The target is the core-binding (CB) domain-containing protein from Streptomyces, possibly a single domain of it.

Target sequence: MKATINGLAPHTSAEEGRLTLVDRYYFAWQEYRTQHGDEPTGQKLSAYLADKGLHSRSGKPVSPSTLRRYFLSFRLYTIWAEHRESSSTPALDAIAHDCAAHGITAQYNKPLTIHNISEHADDFERRWQATTQHHADPQRPHVDG

Starting minibinder sequence: RITFIRFRGRPVDLSLFAESNILRIAIVSATKDELAVRVIHRAKNGKLMKATLRYILKPDGEWRFIEGFLYPYLPQ

The predicted pose of the binder on its target:
Amino acid sequence: MKATINGLAPHTSAEEGRLTLVDRYYFAWQEYRTQHGDEPTGQKLSAYLADKGLHSRSGKPVSPSTLRRYFLSFRLYTIWAEHRESSSTPALDAIAHDCAAHGITAQYNKPLTIHNISEHADDFERRWQATTQHHADPQRPHVDG
Amino acid sequence: RITFIRFRGRPVDLSLFAESNILRIAIVSATKDELAVRVIHRAKNGKLMKATLRYILKPDGEWRFIEGFLYPYLPQ
């Protein structure tokens, strides 16, 4: 029986456990989809973030165009994360197939490739680990909590 | 309406779907302290949807919702 240290997060890493501002945009985007059944426009997501008190690094509301630049990555992460739930090493060709089935395409309506997906893999793994760690250790309050 | 299920004797919150028509619920994967649940439901707009929901078991014995992945259900 291995000893455990009470009150410590034994697998916590500052880099692995840190949620970024873009991660919080992603959570709001997914929450909106869950509540409304449809993806928000950039304008609707900007308003939703402002209502929750989430702002850009300059303290101003996040512009709709800035948010729209992330939407492809948010859609792709949604597919990737489901595969990650089933395997610690998601098969990129299976992810590409599912993206095509859901009509998720790259710029100019081109099919997403294994290369396109692989460019996100480190960031997606980071988000996956940080999200799991965040909920495992809620002792780190957000700014005005 | 279904607002929770039980897994290993503890409630698993499904209140996100309280205004939806849940058609199917399945356990997709489970470890000692992590759980994935799949819900097939009909959204308010009539669209058939699949959601995969992640939970973690807290020390107090409750399943805490982590995140969900929602997209149109594509029947095979």

No experimental data stand behind these structures or binding outcomes; all are predictions.

## Variant 1: L70T

The predicted outcome of L70T, in binder strand 6, was improved engagement of the target. Threonine kept leucine's backbone hydrogen bond to target R33 and added packing against target R33 and T34, perhaps because a compact, β-branched side chain suited this strand. The pose shifted, bringing binder A43 and K44 against target H36 while giving up some contacts with target E82 and E85. This variant became the parent, the design on which further mutations were made and judged.

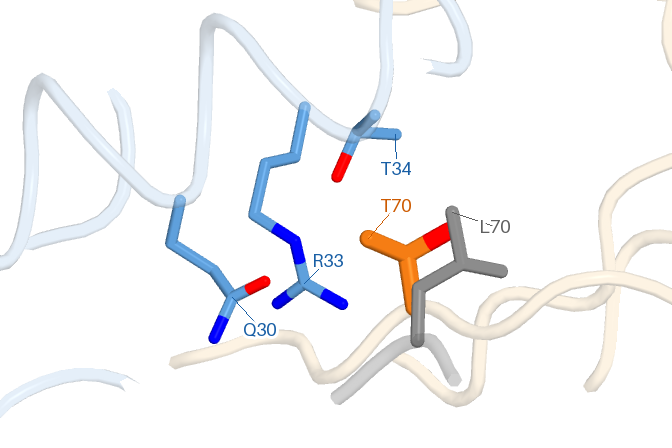
L70T, with the old side chain in gray, the new one in orange and target Q30, R33 and T34 in blue. Here and below, any dashes link polar atoms that lie close in one sampled model; only those that persist from model to model count as bonds in the text.

## Variant 2: N45K

Scoring N45K, in a binder loop, suggested far poorer binding. Asparagine had rested against target H36 and G37, hydrogen bonding to the H36 backbone and to target D38. Lysine might seem a good partner for that aspartate, but the variant could not be placed reliably, so a poor fit of the longer side chain is only an inference. The parent was kept.

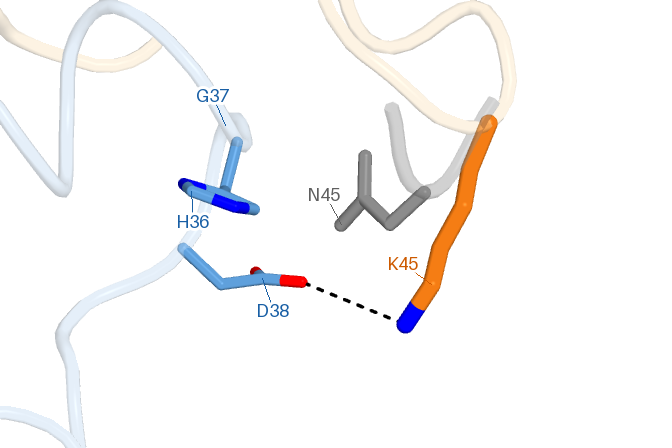
N45K beside target H36, G37 and D38.

## Variant 3: N45Y

The bottom line on N45Y, at the same loop position, was poorer predicted binding. No dependable pose emerged here either. An aromatic ring may have been unable to reproduce asparagine's close hydrogen bonds with target H36 and D38, and the mutation was dropped.

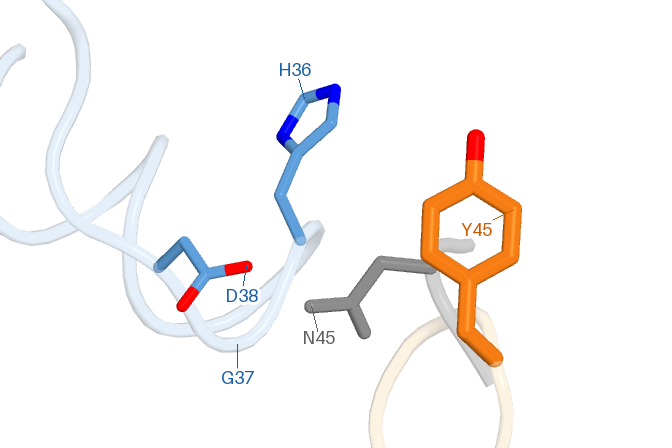
N45Y with target H36, G37 and D38.

## Variant 4: Y71Q

The Y71Q variant, altered in strand 6, was scored against the parent, and its binding was predicted to be worse. Tyrosine had lain against target T78, I79, E82 and H102 and hydrogen bonded to E82. The new pose was too uncertain to read, but glutamine plausibly offered too little nonpolar surface for this patch. The parent stood.

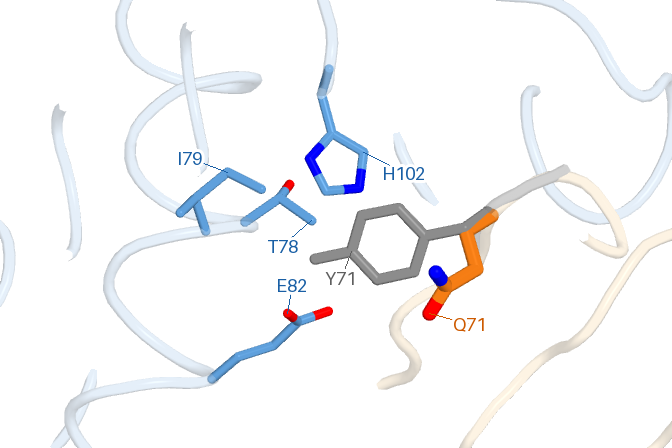
Y71Q among target T78, I79, E82 and H102.

## Variant 5: N45L

Here the loop mutation N45L sharply lowered predicted binding and was discarded. Leucine is close to asparagine in size, but its side chain cannot hydrogen bond to target H36 or D38. That suggested a need for polarity, although there was no trustworthy pose to confirm it.

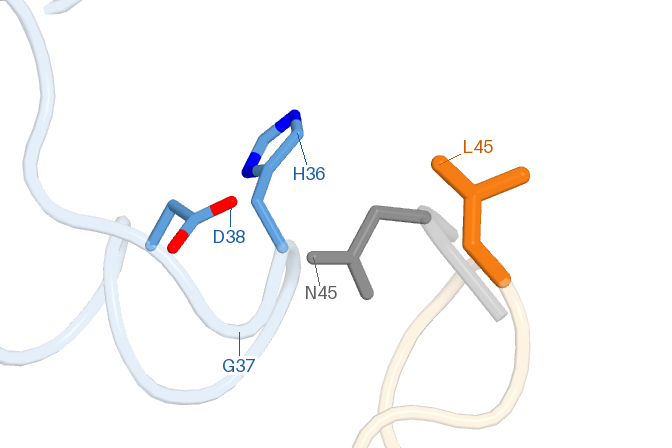
N45L near target H36, G37 and D38.

## Variant 6: S29R

The computed outcome of S29R, in strand 3, was a large improvement in binding. Serine had made no stable contact in the parent, whereas arginine reached target E85 and S86, forming a salt bridge with E85 and a hydrogen bond to its backbone. Length and positive charge probably both helped. The pose also shifted, adding hydrogen bonds from binder T52 to target E82 and from binder R54 to target T132. The new parent carried L70T and S29R.

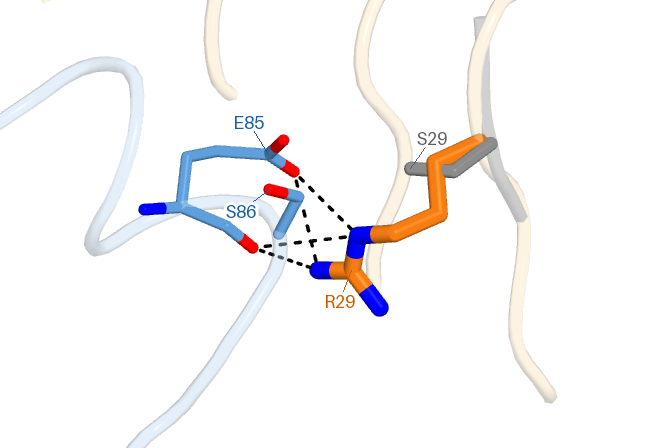
S29R with target E85 and S86, the old binder laid onto the new pose.

## Variant 7: N45S

Scoring the loop mutation N45S suggested poorer binding. Serine preserved the hydrogen bonds to the backbone of target H36 but lost the bond to target D38 and the packing against target H36 and G37. It was apparently too short to do all of asparagine's work, and binder N45 was retained.

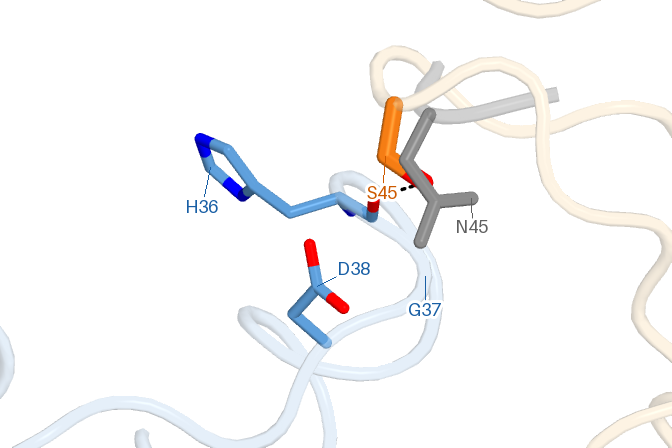
N45S alongside target H36, G37 and D38.

## Variant 8: R38E

The bottom line on R38E, in strand 4, was far poorer predicted binding. Neither residue held a steady target contact in this comparison, although arginine had paired with target E82 in the starting design. Reversing the charge near that acidic surface may have been repulsive. The hydrogen bonds from binder T52 to target E82 and binder R54 to target T132 disappeared, and the mutation was rejected.

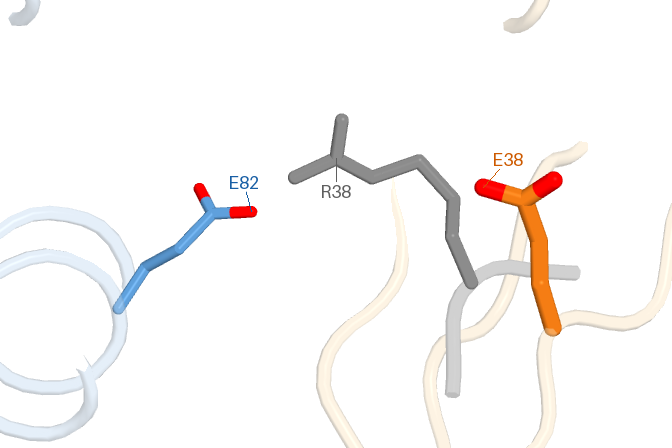
R38E and target E82.

## Variant 9: I66H

Compared with the parent, the strand 6 variant I66H was predicted to bind far worse. Isoleucine had nestled against target T131 and H135, with a backbone hydrogen bond to H135. Histidine touched target T131 and T132 but lost H135, and the pose moved. A branched hydrophobic side chain seemed to seat this strand better than a polar ring, so isoleucine stayed.

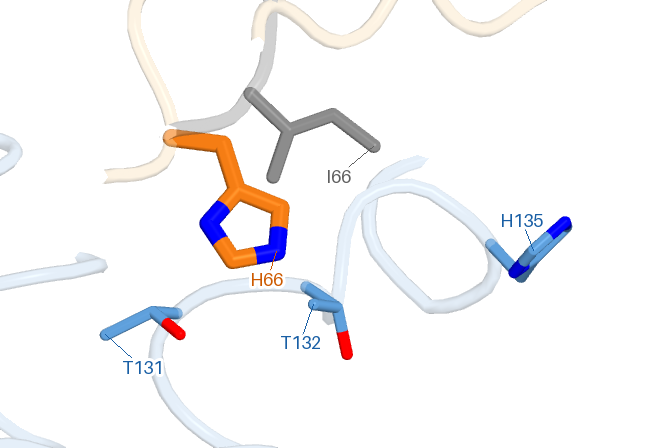
I66H beside target T131, T132 and H135.

## Variant 10: M49Q

Here M49Q, in strand 5, kept predicted binding about steady. Glutamine retained methionine's contact with target G37, touched target T34 and hydrogen bonded to the backbone of target R33. Binder residues 43 to 45 meanwhile lost some contacts with target H36, which may have offset those gains. The mutation was not carried forward.

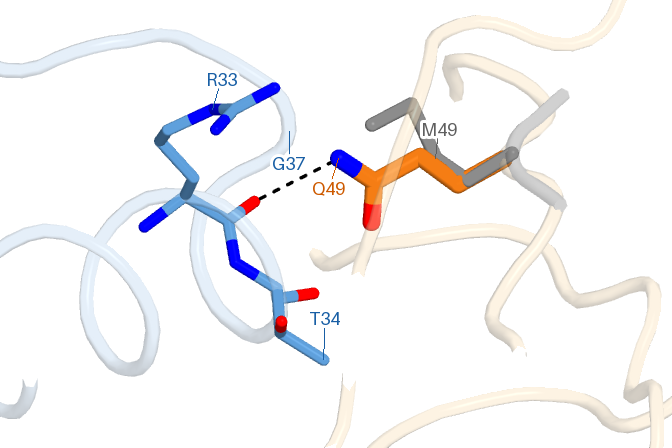
M49Q with target R33, T34 and G37.

## Variant 11: T70Q

The outcome of T70Q, in strand 6, was a large loss of predicted binding. Like threonine in this parent, glutamine hydrogen bonded to target R33 and T34 and lay against T34, so the local contacts did not explain the result. Elsewhere, binder H41 lost target T34 and binder A43 lost target H36, hinting that the longer side chain disturbed the surrounding fit. Threonine was kept.

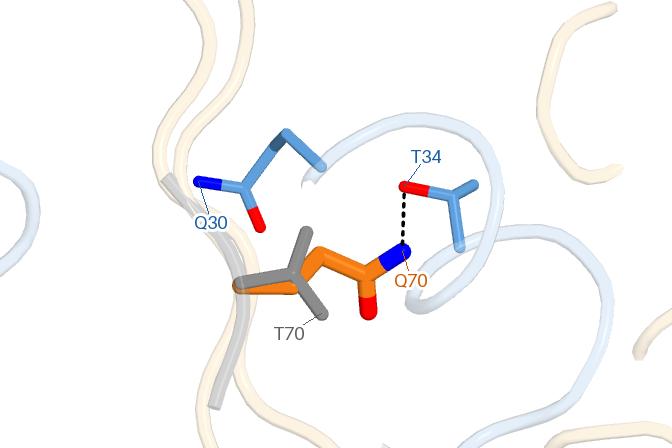
T70Q near target Q30 and T34.

## Variant 12: R29L

Scoring R29L, in strand 3, suggested much poorer binding. Leucine lost arginine's salt bridge, hydrogen bond and packing around target E85 and found no lasting contact of its own. The pose shifted, leaving binder E67 near the like charge of target E85. As with serine, the residue probably lacked the necessary reach and charge, and arginine remained.

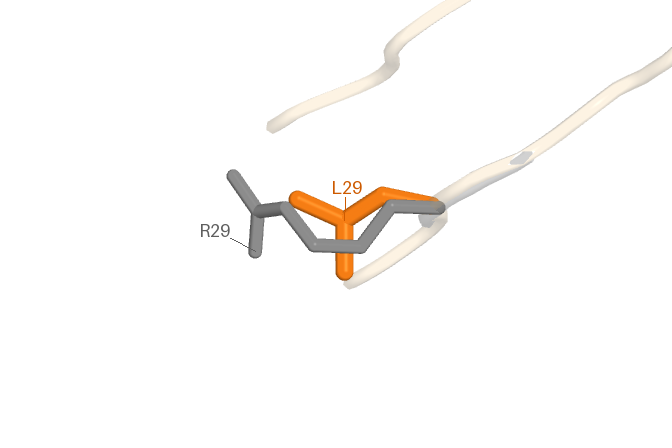
R29L, with the old binder laid onto the new pose and no target residue close enough to be drawn.

## Variant 13: Y71L

The bottom line on Y71L, in strand 6, was improved predicted binding. Leucine gave up tyrosine's contacts with target E82, kept target T78 and H102, and added target I79. Binder K50 gained a salt bridge to target E82. Read alongside Y71Q, this suggested that nonpolar packing mattered more here than a hydrogen bond. Y71L joined L70T and S29R in the parent.

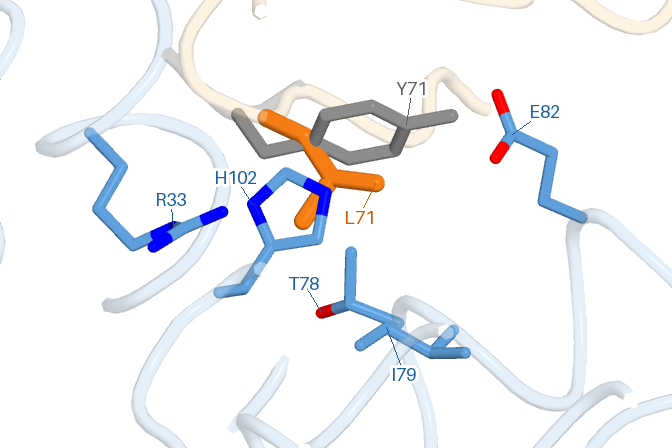
Y71L among target R33, T78, I79, E82 and H102.

## Variant 14: F69A

The F69A variant, also in strand 6, was scored against the new parent, and its computed binding was worse. Phenylalanine had packed against target A81 and W128, while alanine only grazed target Y26, Q30 and T78. Removing the ring likely left a hydrophobic patch poorly covered, and the mutation was set aside.

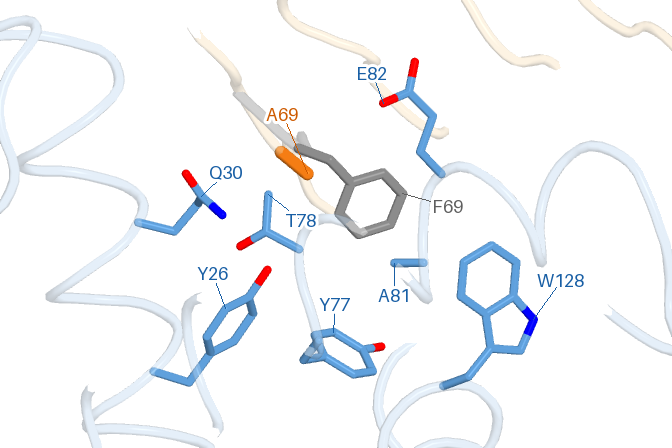
F69A with target Y26, Q30, Y77, T78, A81, E82 and W128.

## Variant 15: G68V

Here G68V, in strand 6, left predicted binding about the same. Glycine had only brushed target Y26 and Q30, and valine added an equally faint contact with target T34. There seemed to be room for a side chain but little for it to grip. The parent kept glycine.

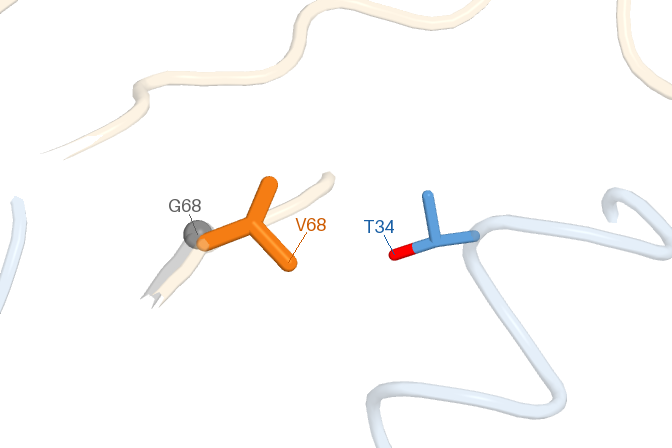
G68V and target T34.

## Variant 16: K47T

The predicted outcome of K47T, in strand 5, was essentially no change in binding. Lysine's salt bridge to target D38 gave way to a glancing contact with target G37. The bridge apparently contributed little, as is common for charge pairs exposed to water. The parent was unchanged.

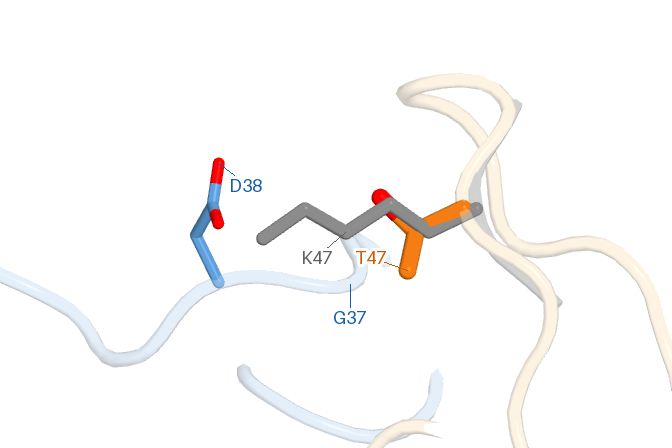
K47T beside target G37 and D38.

## Variant 17: L16T

Scoring L16T, in a binder loop, suggested roughly unchanged binding. Both residues merely skimmed target T34, which may be why the change in polarity mattered little. Binder F65 gained a backbone hydrogen bond to target H135 without evident benefit, and the mutation was not adopted.

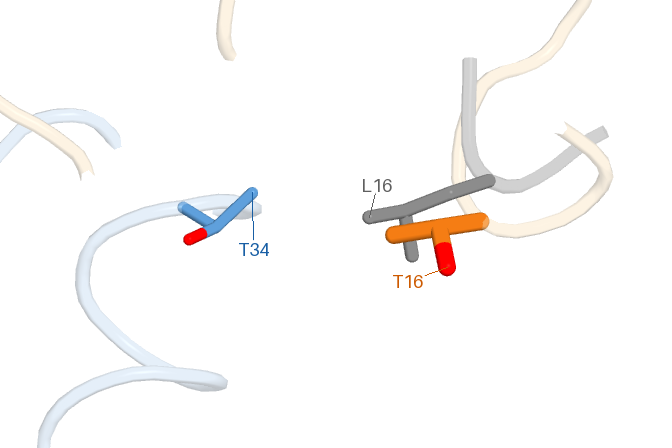
L16T near target T34.

## Variant 18: R64E

The bottom line on R64E, in strand 6, was that predicted binding was largely unaffected. Arginine had hydrogen bonded to the backbone of target H135, and glutamate also bonded to that residue. This position seemed to accept either charge, and the parent kept arginine.

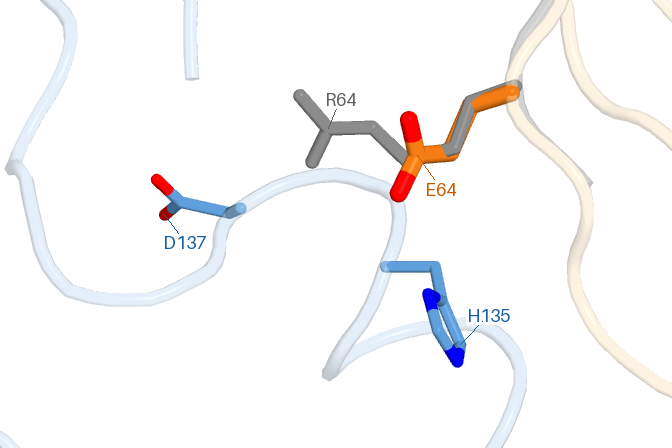
R64E with target H135 and D137.

## The final design

The best design carried S29R, L70T and Y71L. It was predicted to bind far better than the start, with a confidently modelled interface.

Final sequence: RITFIRFRGRPVDLSLFAESNILRIAIVRATKDELAVRVIHRAKNGKLMKATLRYILKPDGEWRFIEGFTLPYLPQ

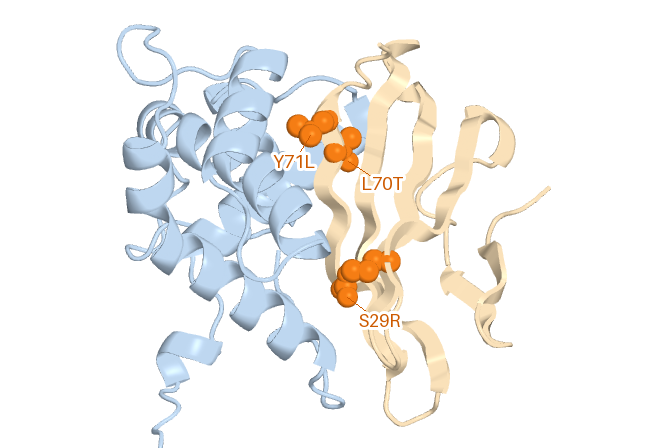
The final complex, with the target in pale blue, the binder in pale orange and the side chains that differ from the start as orange spheres.

## What this target wants

The predictions favored positive charge facing target E82 and E85, particularly arginine at binder positions 29 and 38. Along binder strand 6, they favored isoleucine at 66 against target T131 and H135, phenylalanine at 69 against target A81 and W128, compact threonine at 70 beside target T34, and nonpolar leucine at 71 against target T78, I79 and H102. At binder position 45, asparagine's short amide suited target H36 to D38 better than any replacement tried.

Binder positions 16, 47, 49, 64 and 68 each tolerated the one mutation tested, without gain. The predictions argued against replacing binder N45, putting an acid at 38 or a shorter neutral residue at 29, removing the ring at 69, using leucine or glutamine at 70, and placing polar histidine at 66 or glutamine at 71.